Student: How does a small binder grip a surface where aromatic and aliphatic side chains lie among carboxylates, which are costly to strip of water? My target is the ribosomal silencing factor RsfS from Opitutae.

Target sequence: MSEEKNILNDLGEVKEELKLIIEVLEDKKGNDIRIFDIREQSSVTDFVILVSAISEPHAKALKINLDKMIQEKGIPVIGNDNESSSGWMVLDAFNFMVHIQTTEMRSFYELEELWKDAVEVDFS

Starting minibinder: MIRSKKQGREIVKEVERIFREQGAGPNSYEMQEARKLRDFVEKGKLLQARVLAEKALKLIAEN

Tutor: The structures and binding effects we discuss are all computed, not measured. Each variant is compared with the working design, the best so far.

Student: Binder Lys58 rests on target Leu114 and hydrogen-bonds to the backbone there and at Glu113. With Lys58 to Trp, is binding tightened or loosened?

Tutor: Loosened, by the look of the prediction. Trp still touches Leu114 but makes neither hydrogen bond, and its bulk apparently cannot compensate.

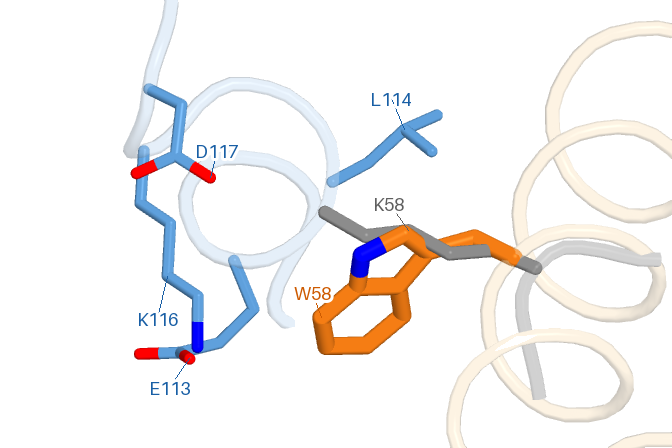
Lys58 to Trp near target Glu113 and Leu114, with the old side chain gray, the new one orange and target residues blue. Dashes in these pictures mark polar contacts in a single prediction; some don't hold up in repeat predictions, and the text doesn't count them.

Student: Binder Lys45, in a loop, salt-bridges target Asp81, bonds to the Glu83 backbone and touches Glu83 and Ser86. Is it true that Lys45 to Tyr would leave binding unaffected?

Tutor: No, predicted binding drops. Tyr lies against Glu83 and Ser86 without either polar link, suggesting that this acidic patch wants a positive charge.

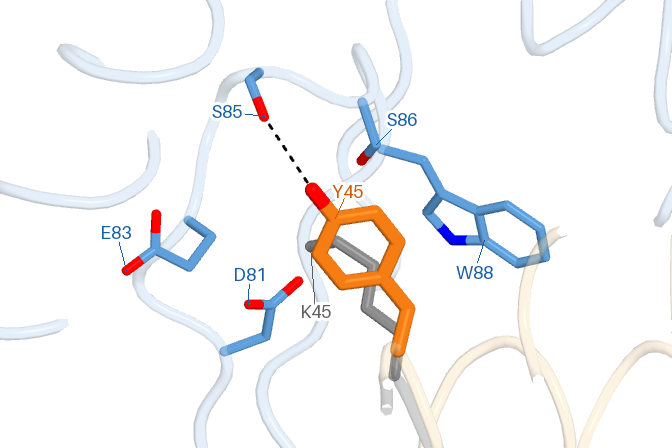
Lys45 to Tyr near target Asp81, Glu83 and Ser86.

Student: Any penalty from Lys58 to Glu, at the residue bonded to the target's Glu113 and Leu114 backbone?

Tutor: Yes, a predicted penalty. Glu only grazes Leu114, and a carboxylate has no hydrogen to offer backbone carbonyls.

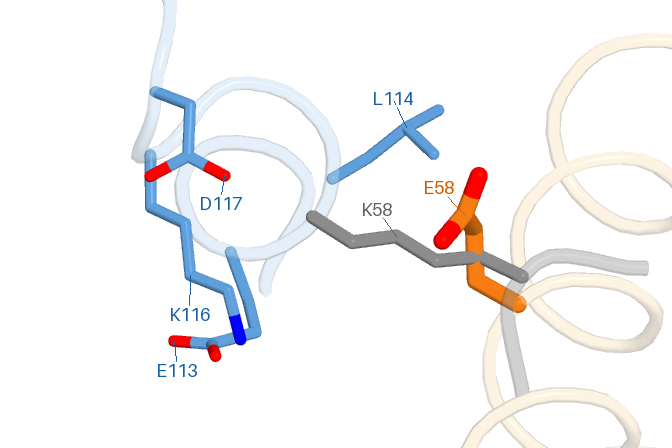
Lys58 to Glu near target Glu113 and Leu114.

Student: Binder Lys55 salt-bridges target Glu110 and bonds to the Tyr109 backbone. Tell me whether Lys55 to Met gains or loses affinity.

Tutor: It loses affinity in the model. Met settles on Leu114 without either link, and binder Tyr29 loses its hydrogen bond to Glu110. The amine seems to help organize this corner.

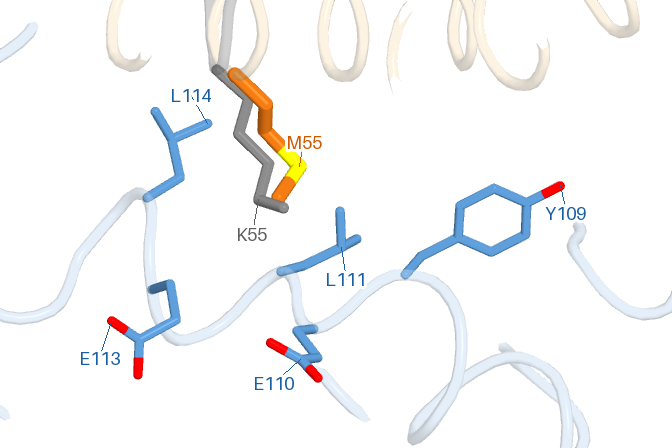
Lys55 to Met near target Tyr109, Glu110 and Leu114.

Student: Would Lys55 to Arg, beside the same target Tyr109 and Glu110, make the binder better?

Tutor: Probably not; it is predicted to be worse. Arg keeps the backbone bond and touches Leu114, but Glu110 loses both the salt bridge and its bond with binder Tyr29. Shape appears to matter as well as charge.

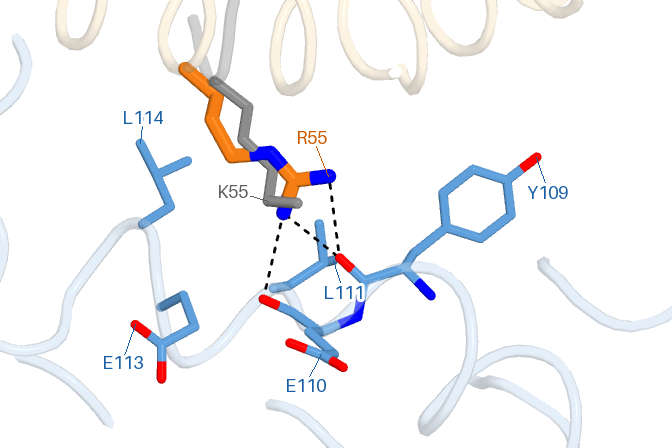
Lys55 to Arg near target Tyr109, Glu110 and Leu114.

Student: I'm curious whether Lys45 to Leu, at the partner of target Asp81 and Glu83, holds the target more firmly than the working design does.

Tutor: No, less firmly, the model says. Leu retains only a contact with Glu83, presumably a poor exchange for a charge pair.

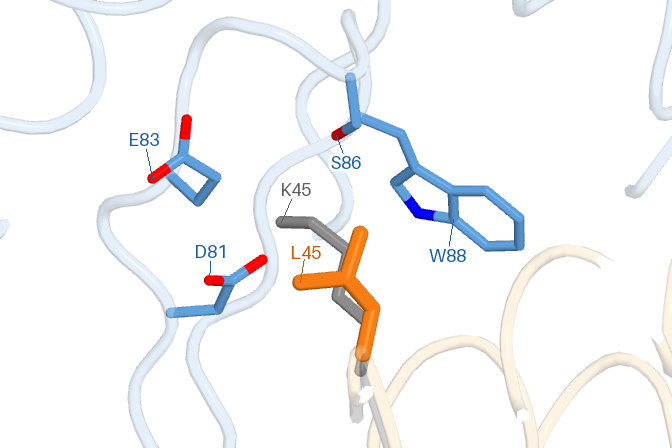
Lys45 to Leu near target Asp81 and Glu83.

Student: Binder Glu10, in the first helix, has no lasting target contact. Does Glu10 to Arg tighten or loosen binding?

Tutor: Seemingly neither, as computed. Arg makes no lasting contact either, so the charge reversal is probably too remote to matter. We keep Glu10.

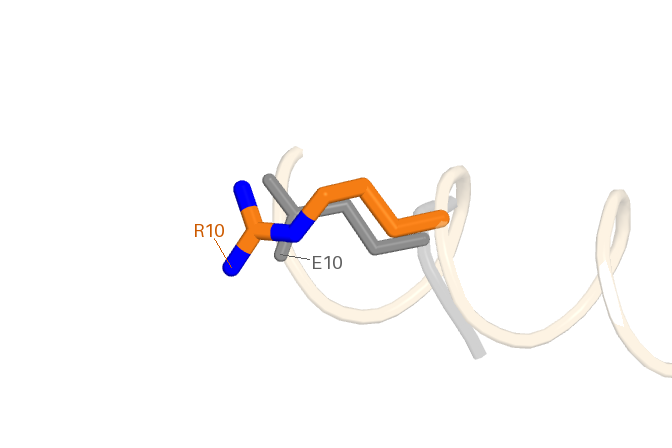
Glu10 to Arg, with no target residue close enough to draw.

Student: Binder Gln48, in the third helix, lies on target Trp88 and Val90 and hydrogen-bonds to Asp81 and the Trp88 backbone. Would Gln48 to Ala leave binding unaffected?

Tutor: No, modelled binding falls. Ala touches only Trp88. Binder Lys45 takes over the backbone bond, but that apparently cannot replace a long polar side chain here.

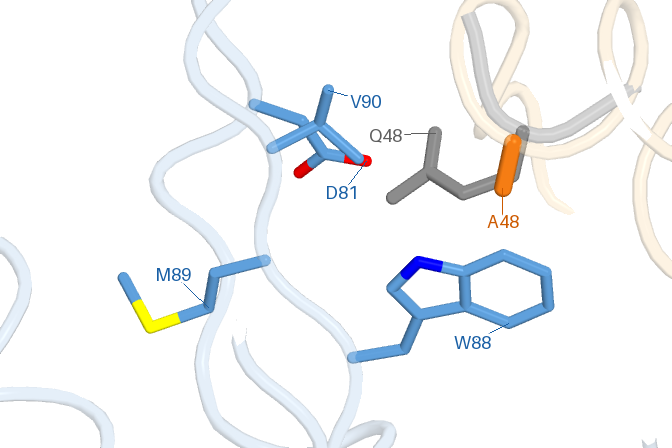
Gln48 to Ala near target Asp81, Trp88 and Val90.

Student: Any penalty from Gln48 to Lys, at that same contact with target Asp81, Trp88 and Val90?

Tutor: None; it's a predicted bonus, and Lys48 joins the working design. It preserves the packing and backbone bond, salt-bridges Asp81 and hydrogen-bonds to Ser86. Its methylenes likely suit the nonpolar surface while its amine satisfies the polar rim.

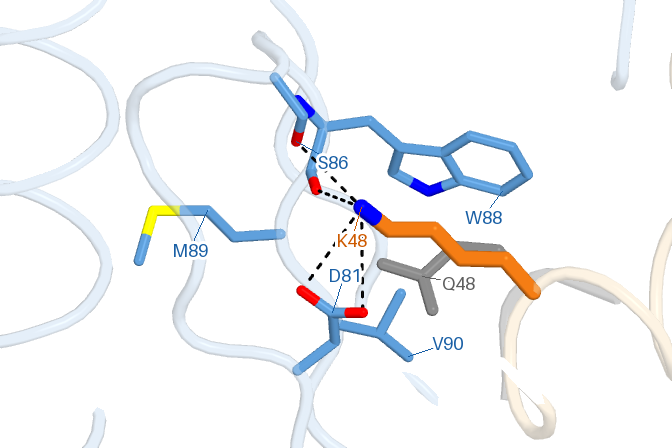
Gln48 to Lys near target Asp81, Ser86, Trp88 and Val90.

Student: Binder Leu52 sits against target Tyr109. Tell me whether Leu52 to Gln gains or loses affinity.

Tutor: It loses a great deal of predicted affinity. Gln still touches Tyr109, so contacts alone explain little. Perhaps an amide is costly to bury there.

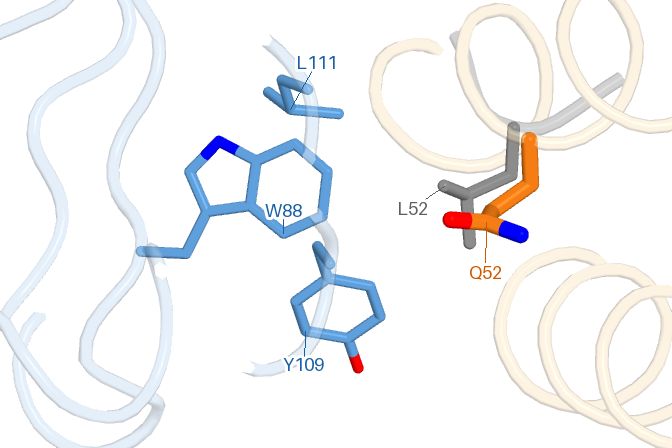
Leu52 to Gln near target Trp88 and Tyr109.

Student: Binder Lys45 now salt-bridges target Asp81 and Glu83. Would Lys45 to Arg make the binder better?

Tutor: Probably, yes; the prediction improves, so we carry Arg45 forward. Oddly, Arg only rests against Glu83, while binder Lys48 gains a salt bridge and a backbone bond to that residue. The benefit may come through this neighbour, with the loop still positive.

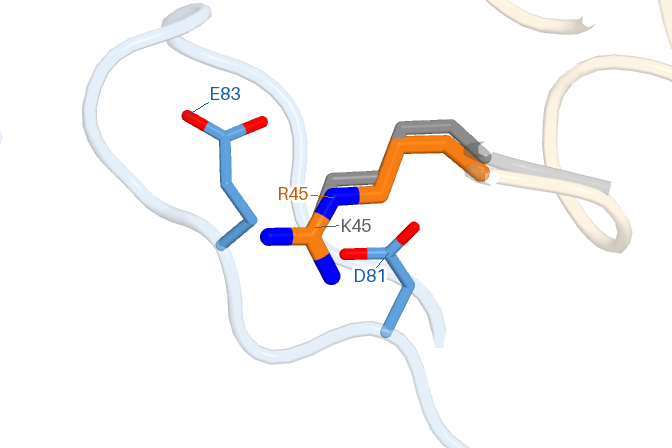
Lys45 to Arg near target Asp81 and Glu83.

Student: Binder Lys48 now pairs with target Asp81 and Glu83, bonds to Ser86 and covers Trp88 and Val90. I'd appreciate your insight: does Lys48 to Phe bind more firmly?

Tutor: No, far less firmly in the prediction. Phe packs on Asp81, Trp88, Met89 and Val90 but forfeits every polar link, probably leaving Asp81 covered without a partner at this position.

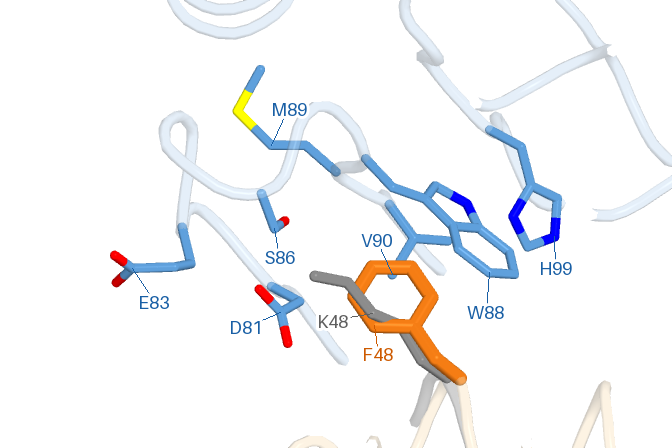
Lys48 to Phe near target Asp81, Trp88, Met89 and Val90.

Student: Binder Leu47 nestles against target Asn80, Val90 and Asp92. With Leu47 to Phe, is binding tightened or loosened?

Tutor: Greatly loosened, by the look of the model. Phe touches only Asp92, and binder Val51 loses contact with target His99. The ring may not fit where branched Leu does.

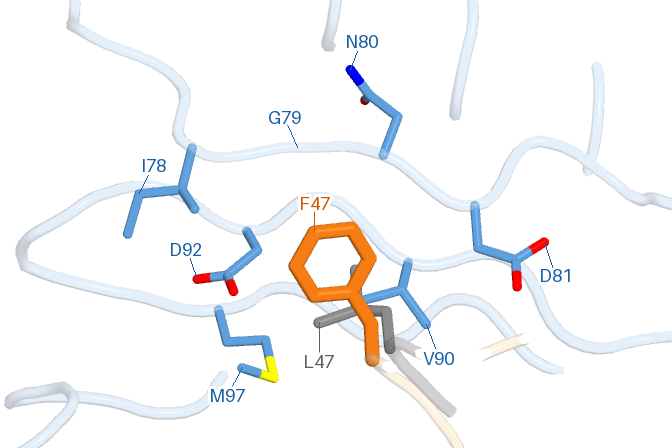
Leu47 to Phe near target Asn80, Val90 and Asp92.

Student: Binder Arg45 leans on target Glu83. Is it true that Arg45 to Phe would leave binding unaffected?

Tutor: No, predicted binding drops sharply. Phe also touches Glu83, but binder Lys48 loses both its links to that residue. As with Tyr and Leu, the missing charge is a likely cause.

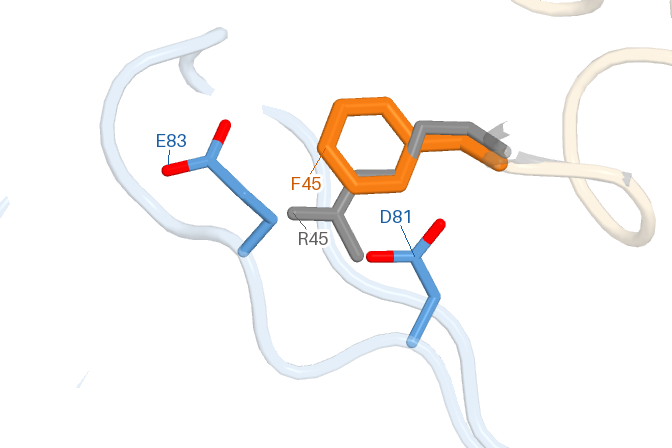
Arg45 to Phe near target Asp81 and Glu83.

Student: Binder Phe40, in the second helix, packs against target Ser86, Trp88 and Tyr109. Any penalty from Phe40 to Gln?

Tutor: None; the model gives a bonus, and Gln40 enters the working design. It trades that packing for a hydrogen bond to Tyr109, while binder Arg45 gains a salt bridge to Glu83. This spot may favor a polar partner despite its aromatic neighbours.

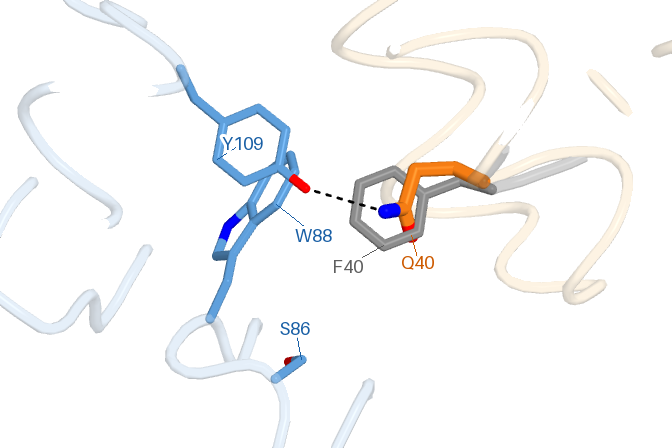
Phe40 to Gln near target Ser86, Trp88 and Tyr109.

Student: Binder Lys36 lies on target Phe108 and Tyr109 and bonds to the Phe108 backbone. Does Lys36 to Glu gain or lose affinity?

Tutor: It loses affinity heavily, as computed. Only the Phe108 packing survives, and target Glu110 loses its bond with binder Tyr29. Removing a donor and adding negative charge near an acid probably both hurt.

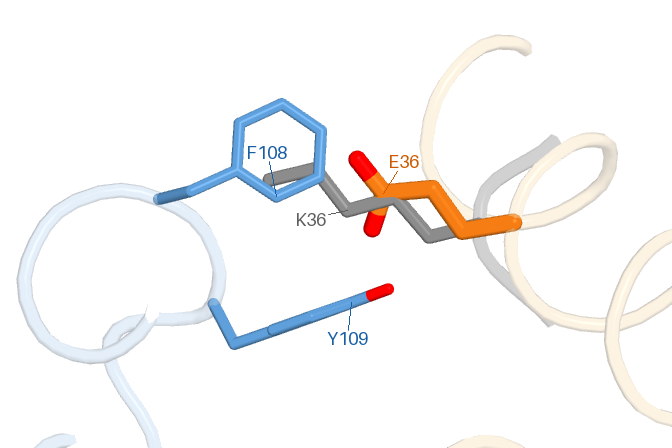
Lys36 to Glu near target Phe108 and Tyr109.

Student: Which design is best overall?

Tutor: The one combining Gln48 to Lys, Lys45 to Arg and Phe40 to Gln. It is predicted to bind far better than the start, with a confidently modelled interface.

Final sequence: MIRSKKQGREIVKEVERIFREQGAGPNSYEMQEARKLRDQVEKGRLLKARVLAEKALKLIAEN

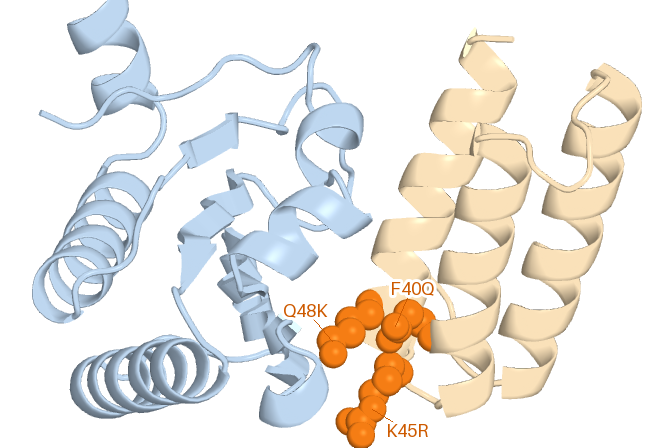
The final complex, with the target pale blue, the binder pale orange and side chains that differ from the start as orange spheres.

Student: So what does this target want from a binder?

Tutor: The predictions favor positive charge at the target's Asp81 and Glu83, supplied by binder Arg45 and Lys48, both of which salt-bridge those acids in the final model. They favor Lys at binder positions 36, 55 and 58, along the target stretch from Phe108 to Asp117, and a polar Gln40 to bond with target Tyr109.

For packing, they favor binder Leu47 by target Val90 and Leu52 against Trp88 and Tyr109. Binder Val51 and Tyr29 also contribute contacts, though neither is varied here.

They disfavor uncharged replacements at binder positions 45 and 48, acids at 36 and 58, large rings at 47 and 58, an amide at 52, and Met or even Arg at 55.